The target is a polyketide cyclase from Actinomycetes, possibly one domain of the full protein; enzymes of this kind help close polyketide chains into rings. The binder is a minibinder, a small helical protein of 86 residues. Everything said here about structure or binding comes from a prediction model; none of it was measured at the bench.

Target sequence: MSSSTATATADGDTSARFDRAWDIGTPMTPLGYYPKYGPLPAVVEVRDQTGPWDATGQTRQLMLSDGGYVIEHLVRVDREAGLFVYELSDFQKLFGRLVSGARAEWEYRATNTGTHVRWTYTFFARPGAGLLLEAIVRFAWAPYMRKVLPGILAEIDRHA

Starting binder sequence: MDELERREREFALEIAREILESGDFSEDEAQYLIFLGLMNGSEELFEEALAFLERRAPEEARFYREAYERMREDYEEFLEERRRRQ

The predicted pose of the binder on its target:
Amino acid sequence: MSSSTATATADGDTSARFDRAWDIGTPMTPLGYYPKYGPLPAVVEVRDQTGPWDATGQTRQLMLSDGGYVIEHLVRVDREAGLFVYELSDFQKLFGRLVSGARAEWEYRATNTGTHVRWTYTFFARPGAGLLLEAIVRFAWAPYMRKVLPGILAEIDRHA
Amino acid sequence: MDELERREREFALEIAREILESGDFSEDEAQYLIFLGLMNGSEELFEEALAFLERRAPEEARFYREAYERMREDYEEFLEERRRRQ
């Protein structure tokens, strides 16, 4: 049985100091920051969020422009380590046939001029789906992250 | 082509066959078929899926048409890199 993953990372900086970057960025709504991009659907609605998105165990459902959805589950909110981690499950439509789940990690690290943010996404392939998933991650998801992250950093800068 | 890669291609082609046999596929499914055309070097599949997309979402179709050659070159490099991990 093959067990494969596909991973993408994006990096960027905000001039906001660590405390402000963390407080603005980690609970930030995805609405308006995750547009449609090639085969990747937009986030169009957040449903059933079980808290302000600041503690392990909170969940929410993200509705997507293709009619599907995904469930997010906060699994680590660690301000001292600068780590904010969630797992994704219940992918729908075609993508749901490729992945059994995903894990996303945001790392905030103080710098001399503000805060460095690293965003890492790891998708877990269903048996047989590794090649296609790796291709989609390489040629769609990774560029998407590089498009999305600057918008999020700009929002942090605007409110800092 | 090793046995794992062959099985993975068969998996992707099976999904593509299901989409094509439906007789009417979504914009998202058309973009999936575009990726399959790129993966298999099938200009025919690429053009068919792109023609469908052009009728429904011309701006997105133009994106793929303008980027095709670069995506093909990058995909071949990606395959070489992946095979070296085997």

The site on the target is built mostly from two helical stretches. One carries L94, R97 and L98; the other runs from A129 to F139 and includes L131, L132, E134, A135, I136 and R138. Loop residues K36, G38, P39 and G128 complete it. The surface is therefore greasy, with charges of both signs around it: K36, R97 and R138 are positive, and E134 is negative.

The starting binder met this site with helices 1, 2 and 4. From helix 1, E8 and F11 reached the G128 to L131 stretch, and E18 paired with R97. From helix 2, D28 faced K36, while Y32, F35 and M39 covered greasy ground. From helix 4, F78 sat among L131, E134, A135, R138 and F139, flanked by E81, R82 and R85. Edits were tried one at a time, each on the current lead, the best design so far.

The first mutant was D2S. The predicted affinity conferred by D2S equaled that of the starting design, which stayed the current lead. D2 lies in the loop before helix 1 and had no steady contact with the target, and neither did S2. Removing a negative charge there probably mattered little because nothing on the target was close enough to feel it.

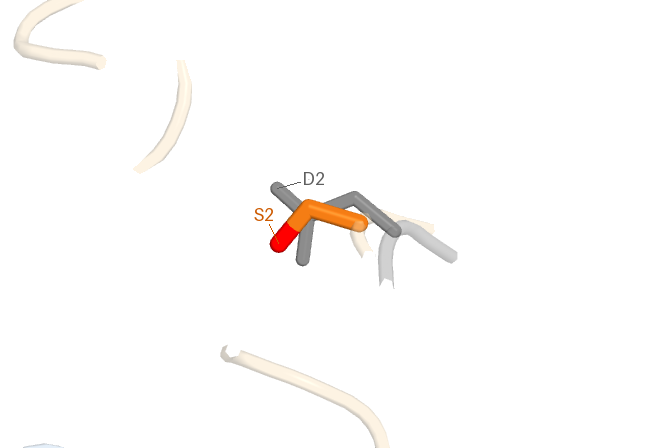
Close-up of D2S, with the old side chain in gray and the new one in orange; no target residue, which would be blue, is close enough to be drawn. In every panel, a dashed line is a polar contact in that particular model; the discussion ignores those that don't recur across predictions.

Next came Y68K, in helix 4. My guess, going by the model, is that Y68K strengthens binding, and it became the current lead. Neither Y68 nor K68 steadily touched the target. Elsewhere, the binder's Y32 picked up a contact with I136, while E60 lost its salt bridge with K36. Those shifts do not clearly explain the gain, so it is best recorded as unexplained.

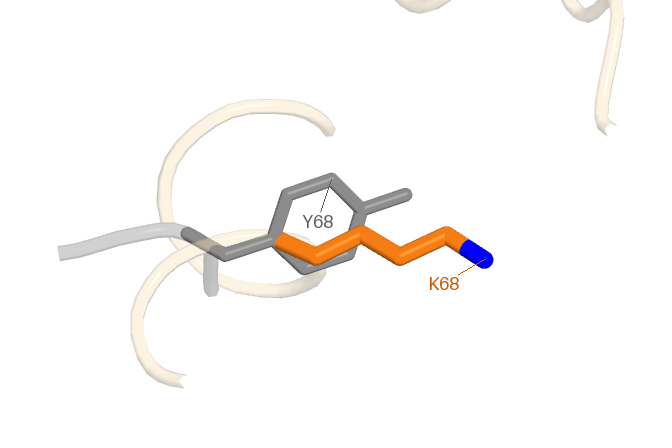
Close-up of Y68K; no target residue is close enough to be drawn.

F78Y tested the large aromatic side chain in helix 4. The F78Y variant's predicted affinity for the target decreased, and the edit was dropped. F78 had touched L131, E134, A135, R138 and F139. Y78 kept L131, E134 and R138 and added a hydrogen bond to the backbone of L131, but lost A135 and F139. The likely reason is that a polar hydroxyl suits this greasy pocket less well than a plain ring does.

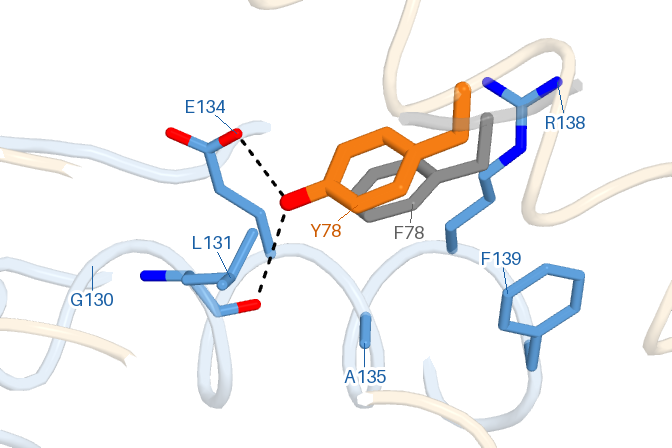
Close-up of F78Y, with target residues G130, L131, E134, A135, R138 and F139.

E8I replaced an acid near the start of helix 1 with a greasy side chain. The model estimated that E8I greatly diminished binding, so the current lead stood. E8 had rested against G128, G130 and L131 and made a hydrogen bond to the backbone of L131. With I8, the model could no longer place the binder with confidence, so there are no new contacts to read. Isoleucine cannot make that hydrogen bond through its side chain, which may be part of the loss.

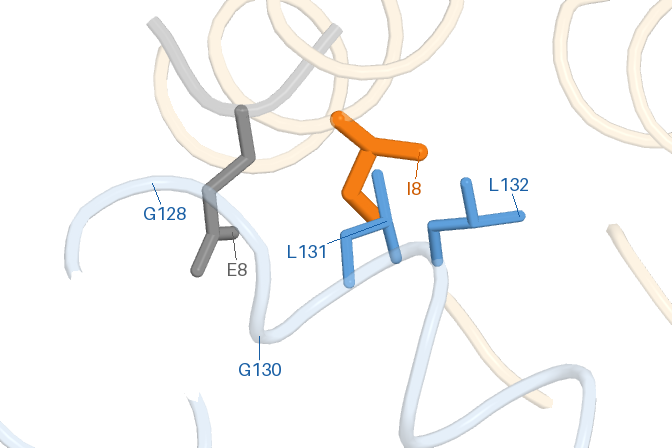
Close-up of E8I, with the variant laid onto the earlier design's pose and target residues G128, G130, L131 and L132.

E8F put an aromatic ring at the same position. If you make E8F in this binder, predicted binding to the target goes down, and by a lot; the current lead was unchanged. Again the model gave no trustworthy placement. Phenylalanine is larger than isoleucine but just as unable to replace the acid's polar contact, so both results fit a need for something other than grease here.

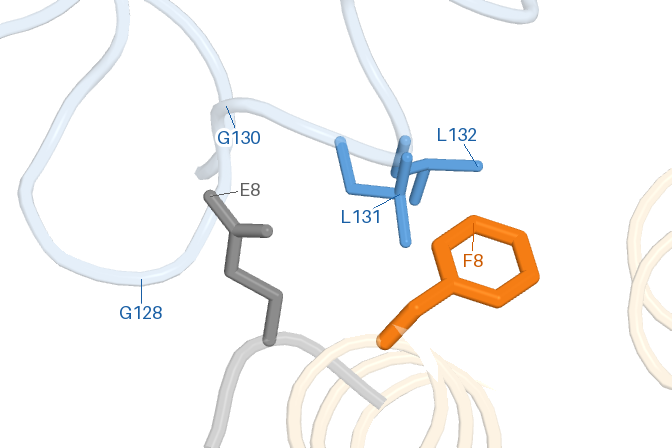
Close-up of E8F, with target residues G128, G130, L131 and L132.

F11N came one helical turn further along helix 1. All told, the F11N variant was predicted to bind the target much more weakly, and it was set aside. F11 had covered L98, G128 and A129, whereas N11 made only slight contact with G128 and A129. Two neighbors also let go: I15 lost L94, and Q31 lost G38. A small polar side chain probably could not fill the greasy space left by the ring.

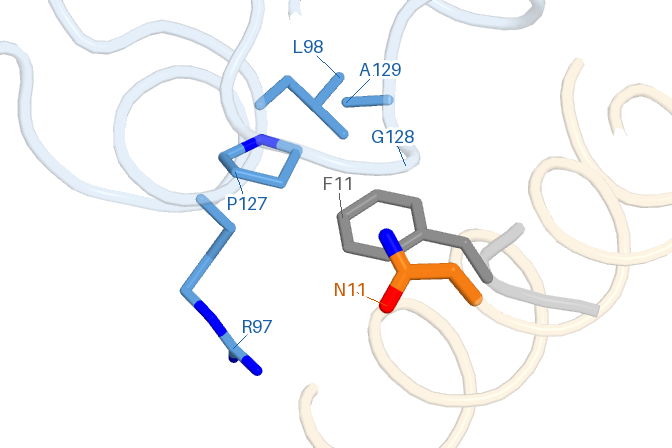
Close-up of F11N, with target residues R97, L98, P127, G128 and A129.

E18R reversed a charge further along helix 1. The predicted affinity conferred by E18R trailed that of the current lead, which was kept. E18 had formed a salt bridge with the target's R97, but R18 found no steady partner. I15 and Q31 again lost L94 and G38. An arginine facing an arginine has like charge, so the loss of attraction is a reasonable explanation.

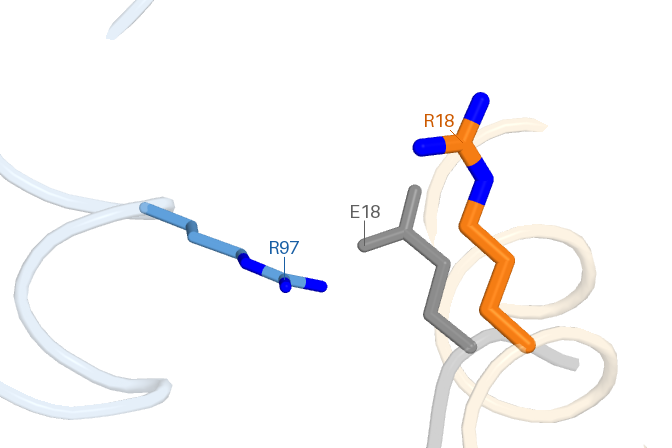
Close-up of E18R, with target residue R97.

R82K kept the positive charge in helix 4 but changed the shape that carries it. My guess from the modelled result is that R82K weakens binding, and strongly, so the edit was not carried forward. R82 had packed against L131 and E134 as well as forming a salt bridge with E134. K82 kept the salt bridge but lost the packing. E8 and Y75 gained contacts with G130 and A135, while F11 lost L98. Lysine's slimmer end probably covers less surface than arginine's broad one, so keeping the charge was not enough.

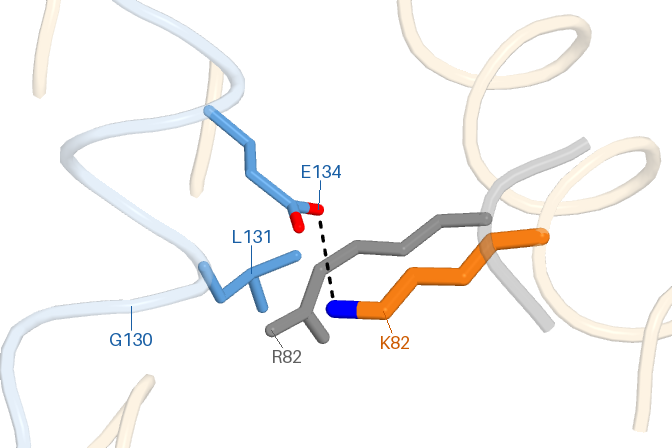
Close-up of R82K, with target residues G130, L131 and E134.

E18K returned to the position opposite R97 with the other common basic residue. The E18K variant's predicted affinity for the target decreased, leaving the current lead in place. The salt bridge was gone, and K18 now sat near R97 with the same charge; Q31 also lost G38. Repulsion between like charges probably contributed, in line with the E18R result.

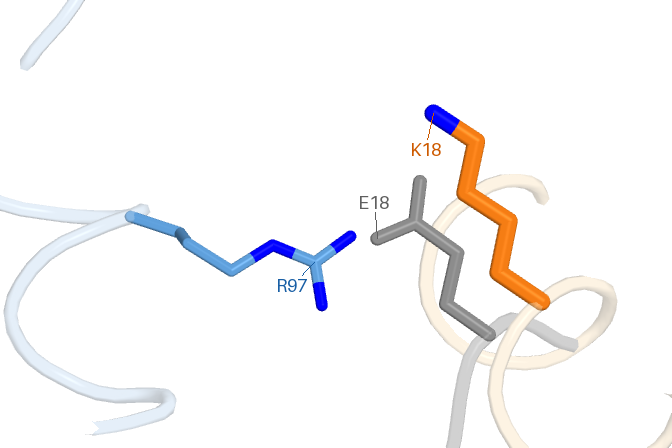
Close-up of E18K, with target residue R97.

R85K made the arginine-to-lysine swap near the end of helix 4. The model estimated that R85K did not change binding, and the current lead was retained. R85 had formed a salt bridge with E134, while K85 held no steady contact. Since R82 also pairs with E134, the contribution from R85 may have been largely redundant.

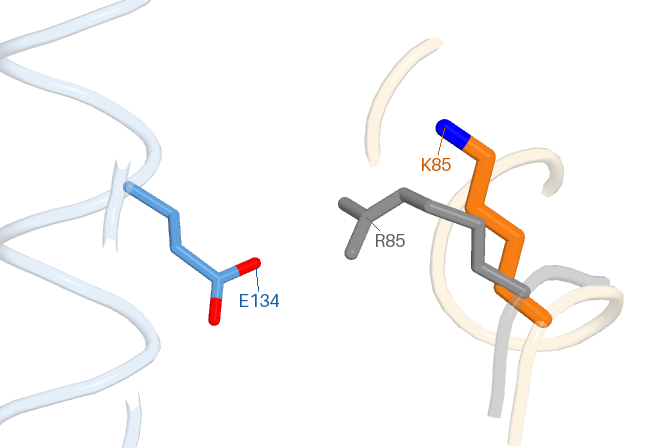
Close-up of R85K, with target residue E134.

F78K put a charged chain where the aromatic ring had been. If you make F78K in this binder, predicted binding goes down sharply, and the edit was rejected. K78 found E134, packing against it and forming a salt bridge, but gave up L131, A135, R138 and F139. R82 and R85 both lost their contacts with E134. There were gains too: E60 with K36, F63 with Y37, and M71 with F139. They evidently did not make up for the loss, perhaps because a charged side chain is a poor substitute for a ring on a greasy surface.

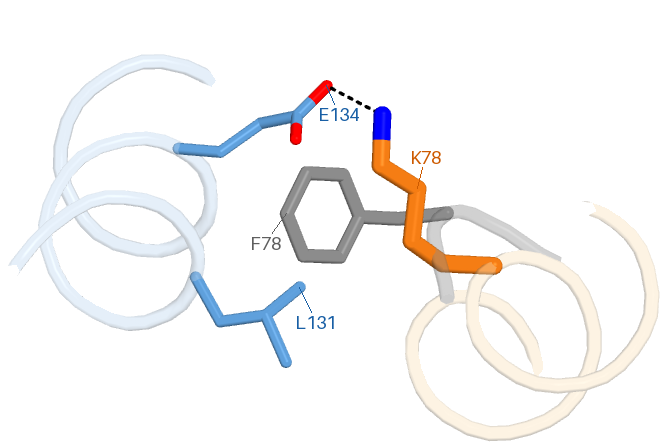
Close-up of F78K, with the old binder laid onto the new pose and target residues L131 and E134.

D28E lengthened an acid in helix 2 without changing its charge. All told, the D28E variant was predicted to bind the target more strongly, and it became the current lead. D28 had formed a salt bridge with K36 but sat close to D66, another acid. E28 packed against K36 and P39, and the D66 clash was no longer seen. The longer side chain may simply reach this basic patch better.

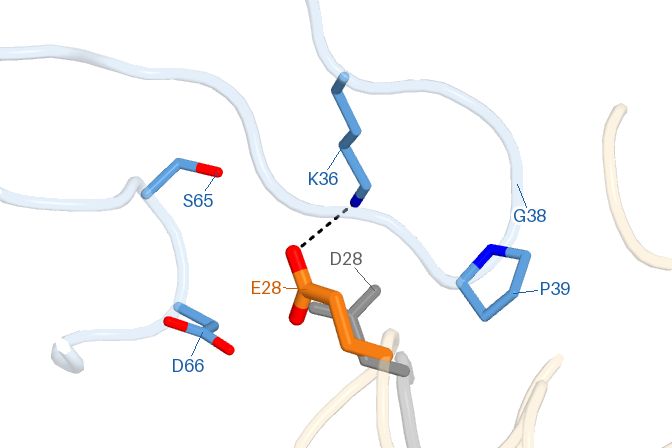
Close-up of D28E, with target residues K36, G38, P39, S65 and D66.

Y32L, also in helix 2, exchanged an aromatic ring for a smaller greasy chain. The predicted affinity conferred by Y32L exceeded that of the running best, so L32 was carried forward. Y32 had touched P39, L94 and I136; L32 kept only L94. F11 gained R97, while I19 lost L94. Fewer contacts with a better result is not something the contact list explains, though a purely greasy side chain does suit L94.

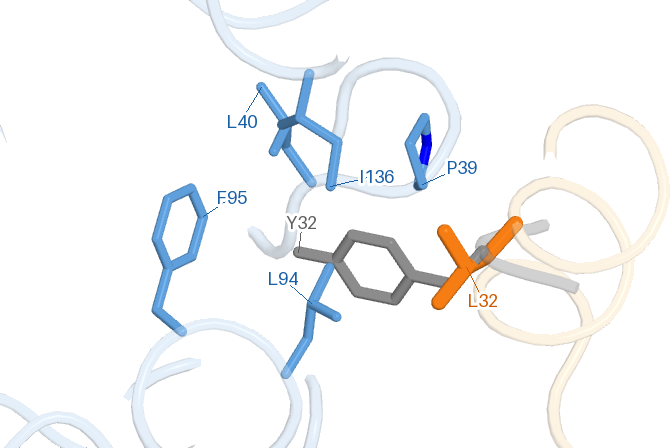
Close-up of Y32L, with target residues P39, L40, L94, F95 and I136.

F63E placed an acid in helix 4. My guess, based on the prediction, is that F63E leaves binding unchanged, and the current lead was kept. Neither F63 nor E63 had a steady contact with the target, so even a change from greasy to charged probably had little to act on.

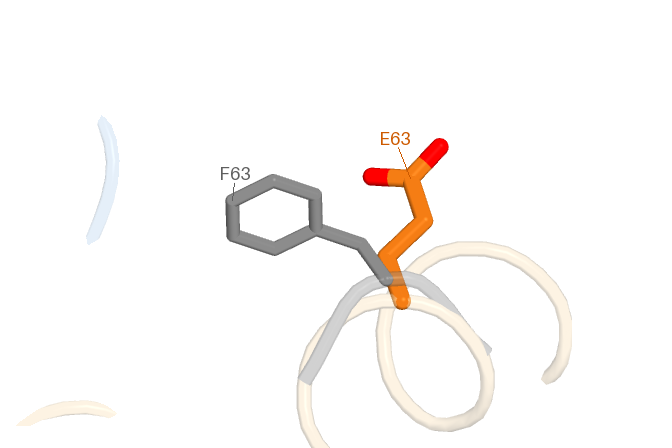
Close-up of F63E; no target residue is close enough to be drawn.

E8K went back to the start of helix 1, this time swapping the acid for a base. The E8K variant's predicted affinity for the target decreased greatly, and the edit was discarded. E8 had been resting against G128, G130 and L131, but K8 only grazed G128. F11 lost R97 and L98, and E28 traded its salt bridge with K36 for contacts with P41 and S65. Lysine is polar, so polarity alone does not seem to satisfy this spot; the acid itself appears to matter.

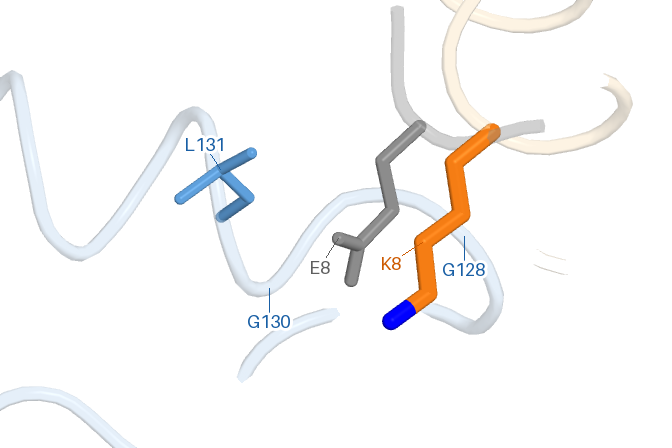
Close-up of E8K, with target residues G128, G130 and L131.

E69P introduced a proline into helix 4. The model estimated that E69P did not change binding, and the current lead remained. Position 69 had no steady target contact before or after, which fits the flat result. Some caution is needed, because proline usually disrupts helices, and a binding prediction may not reveal a cost to folding.

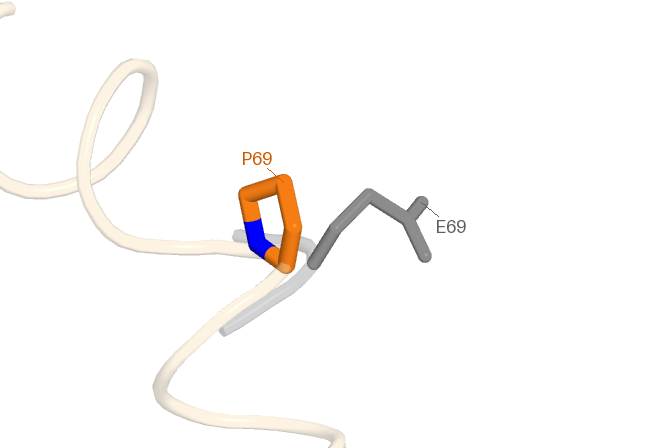
Close-up of E69P; no target residue is close enough to be drawn.

Q31A trimmed a polar side chain in helix 2. If you make Q31A in this binder, predicted binding stays put, so it was not adopted. Q31 had touched G38, and A31 touched both G38 and P39. E28 swapped its salt bridge with K36 for a hydrogen bond to S65, while E60 regained K36. A small side chain seems to be enough beside this glycine and proline.

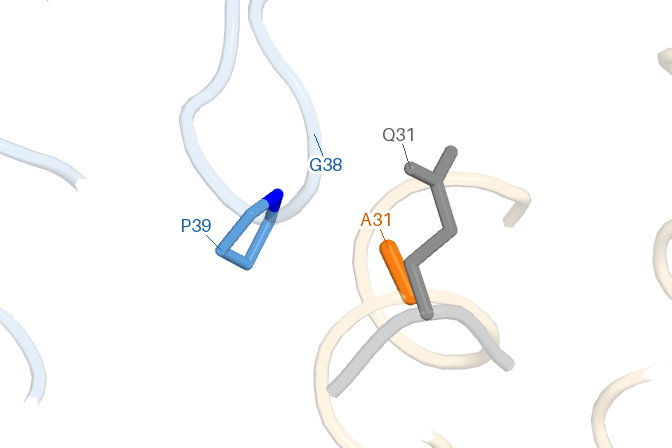
Close-up of Q31A, with target residues G38 and P39.

The overall best design was therefore the one carrying Y68K/D28E/Y32L, predicted to bind far better than the starting binder.

Final binder sequence: MDELERREREFALEIAREILESGDFSEEEAQLLIFLGLMNGSEELFEEALAFLERRAPEEARFYREAKERMREDYEEFLEERRRRQ

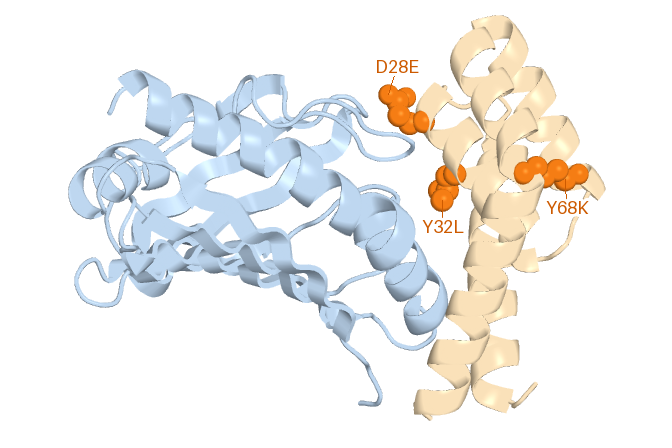
The whole final complex, with the target in pale blue, the binder in pale orange, and the side chains that differ from the start shown as orange spheres.

What does this target want from a binder? The predictions favor a greasy core ringed by well-matched charges. At position 78, keep phenylalanine against L131, A135 and F139: tyrosine was predicted to be worse and lysine much worse. At position 11, an aromatic ring beside L98, G128 and A129 was favored over asparagine, the only alternative tried. At position 32, leucine against L94 was preferred to tyrosine, although the contacts do not show why.

The charged positions are just as particular. Position 8 calls for glutamate beside G128, G130 and L131, since isoleucine, phenylalanine and lysine were all predicted to be far worse. Position 18 needs an acid facing R97, and basic residues should be avoided there. Position 28 favors glutamate over the shorter aspartate near K36. Position 82 favors arginine, which offers E134 both charge and packing, while position 85 tolerated lysine.

Positions 2, 31, 63 and 69 accepted the single changes tried, which makes them candidates for adjusting other properties. Y68K is a reminder that an edit away from the interface can still be predicted to help, without the contacts showing how.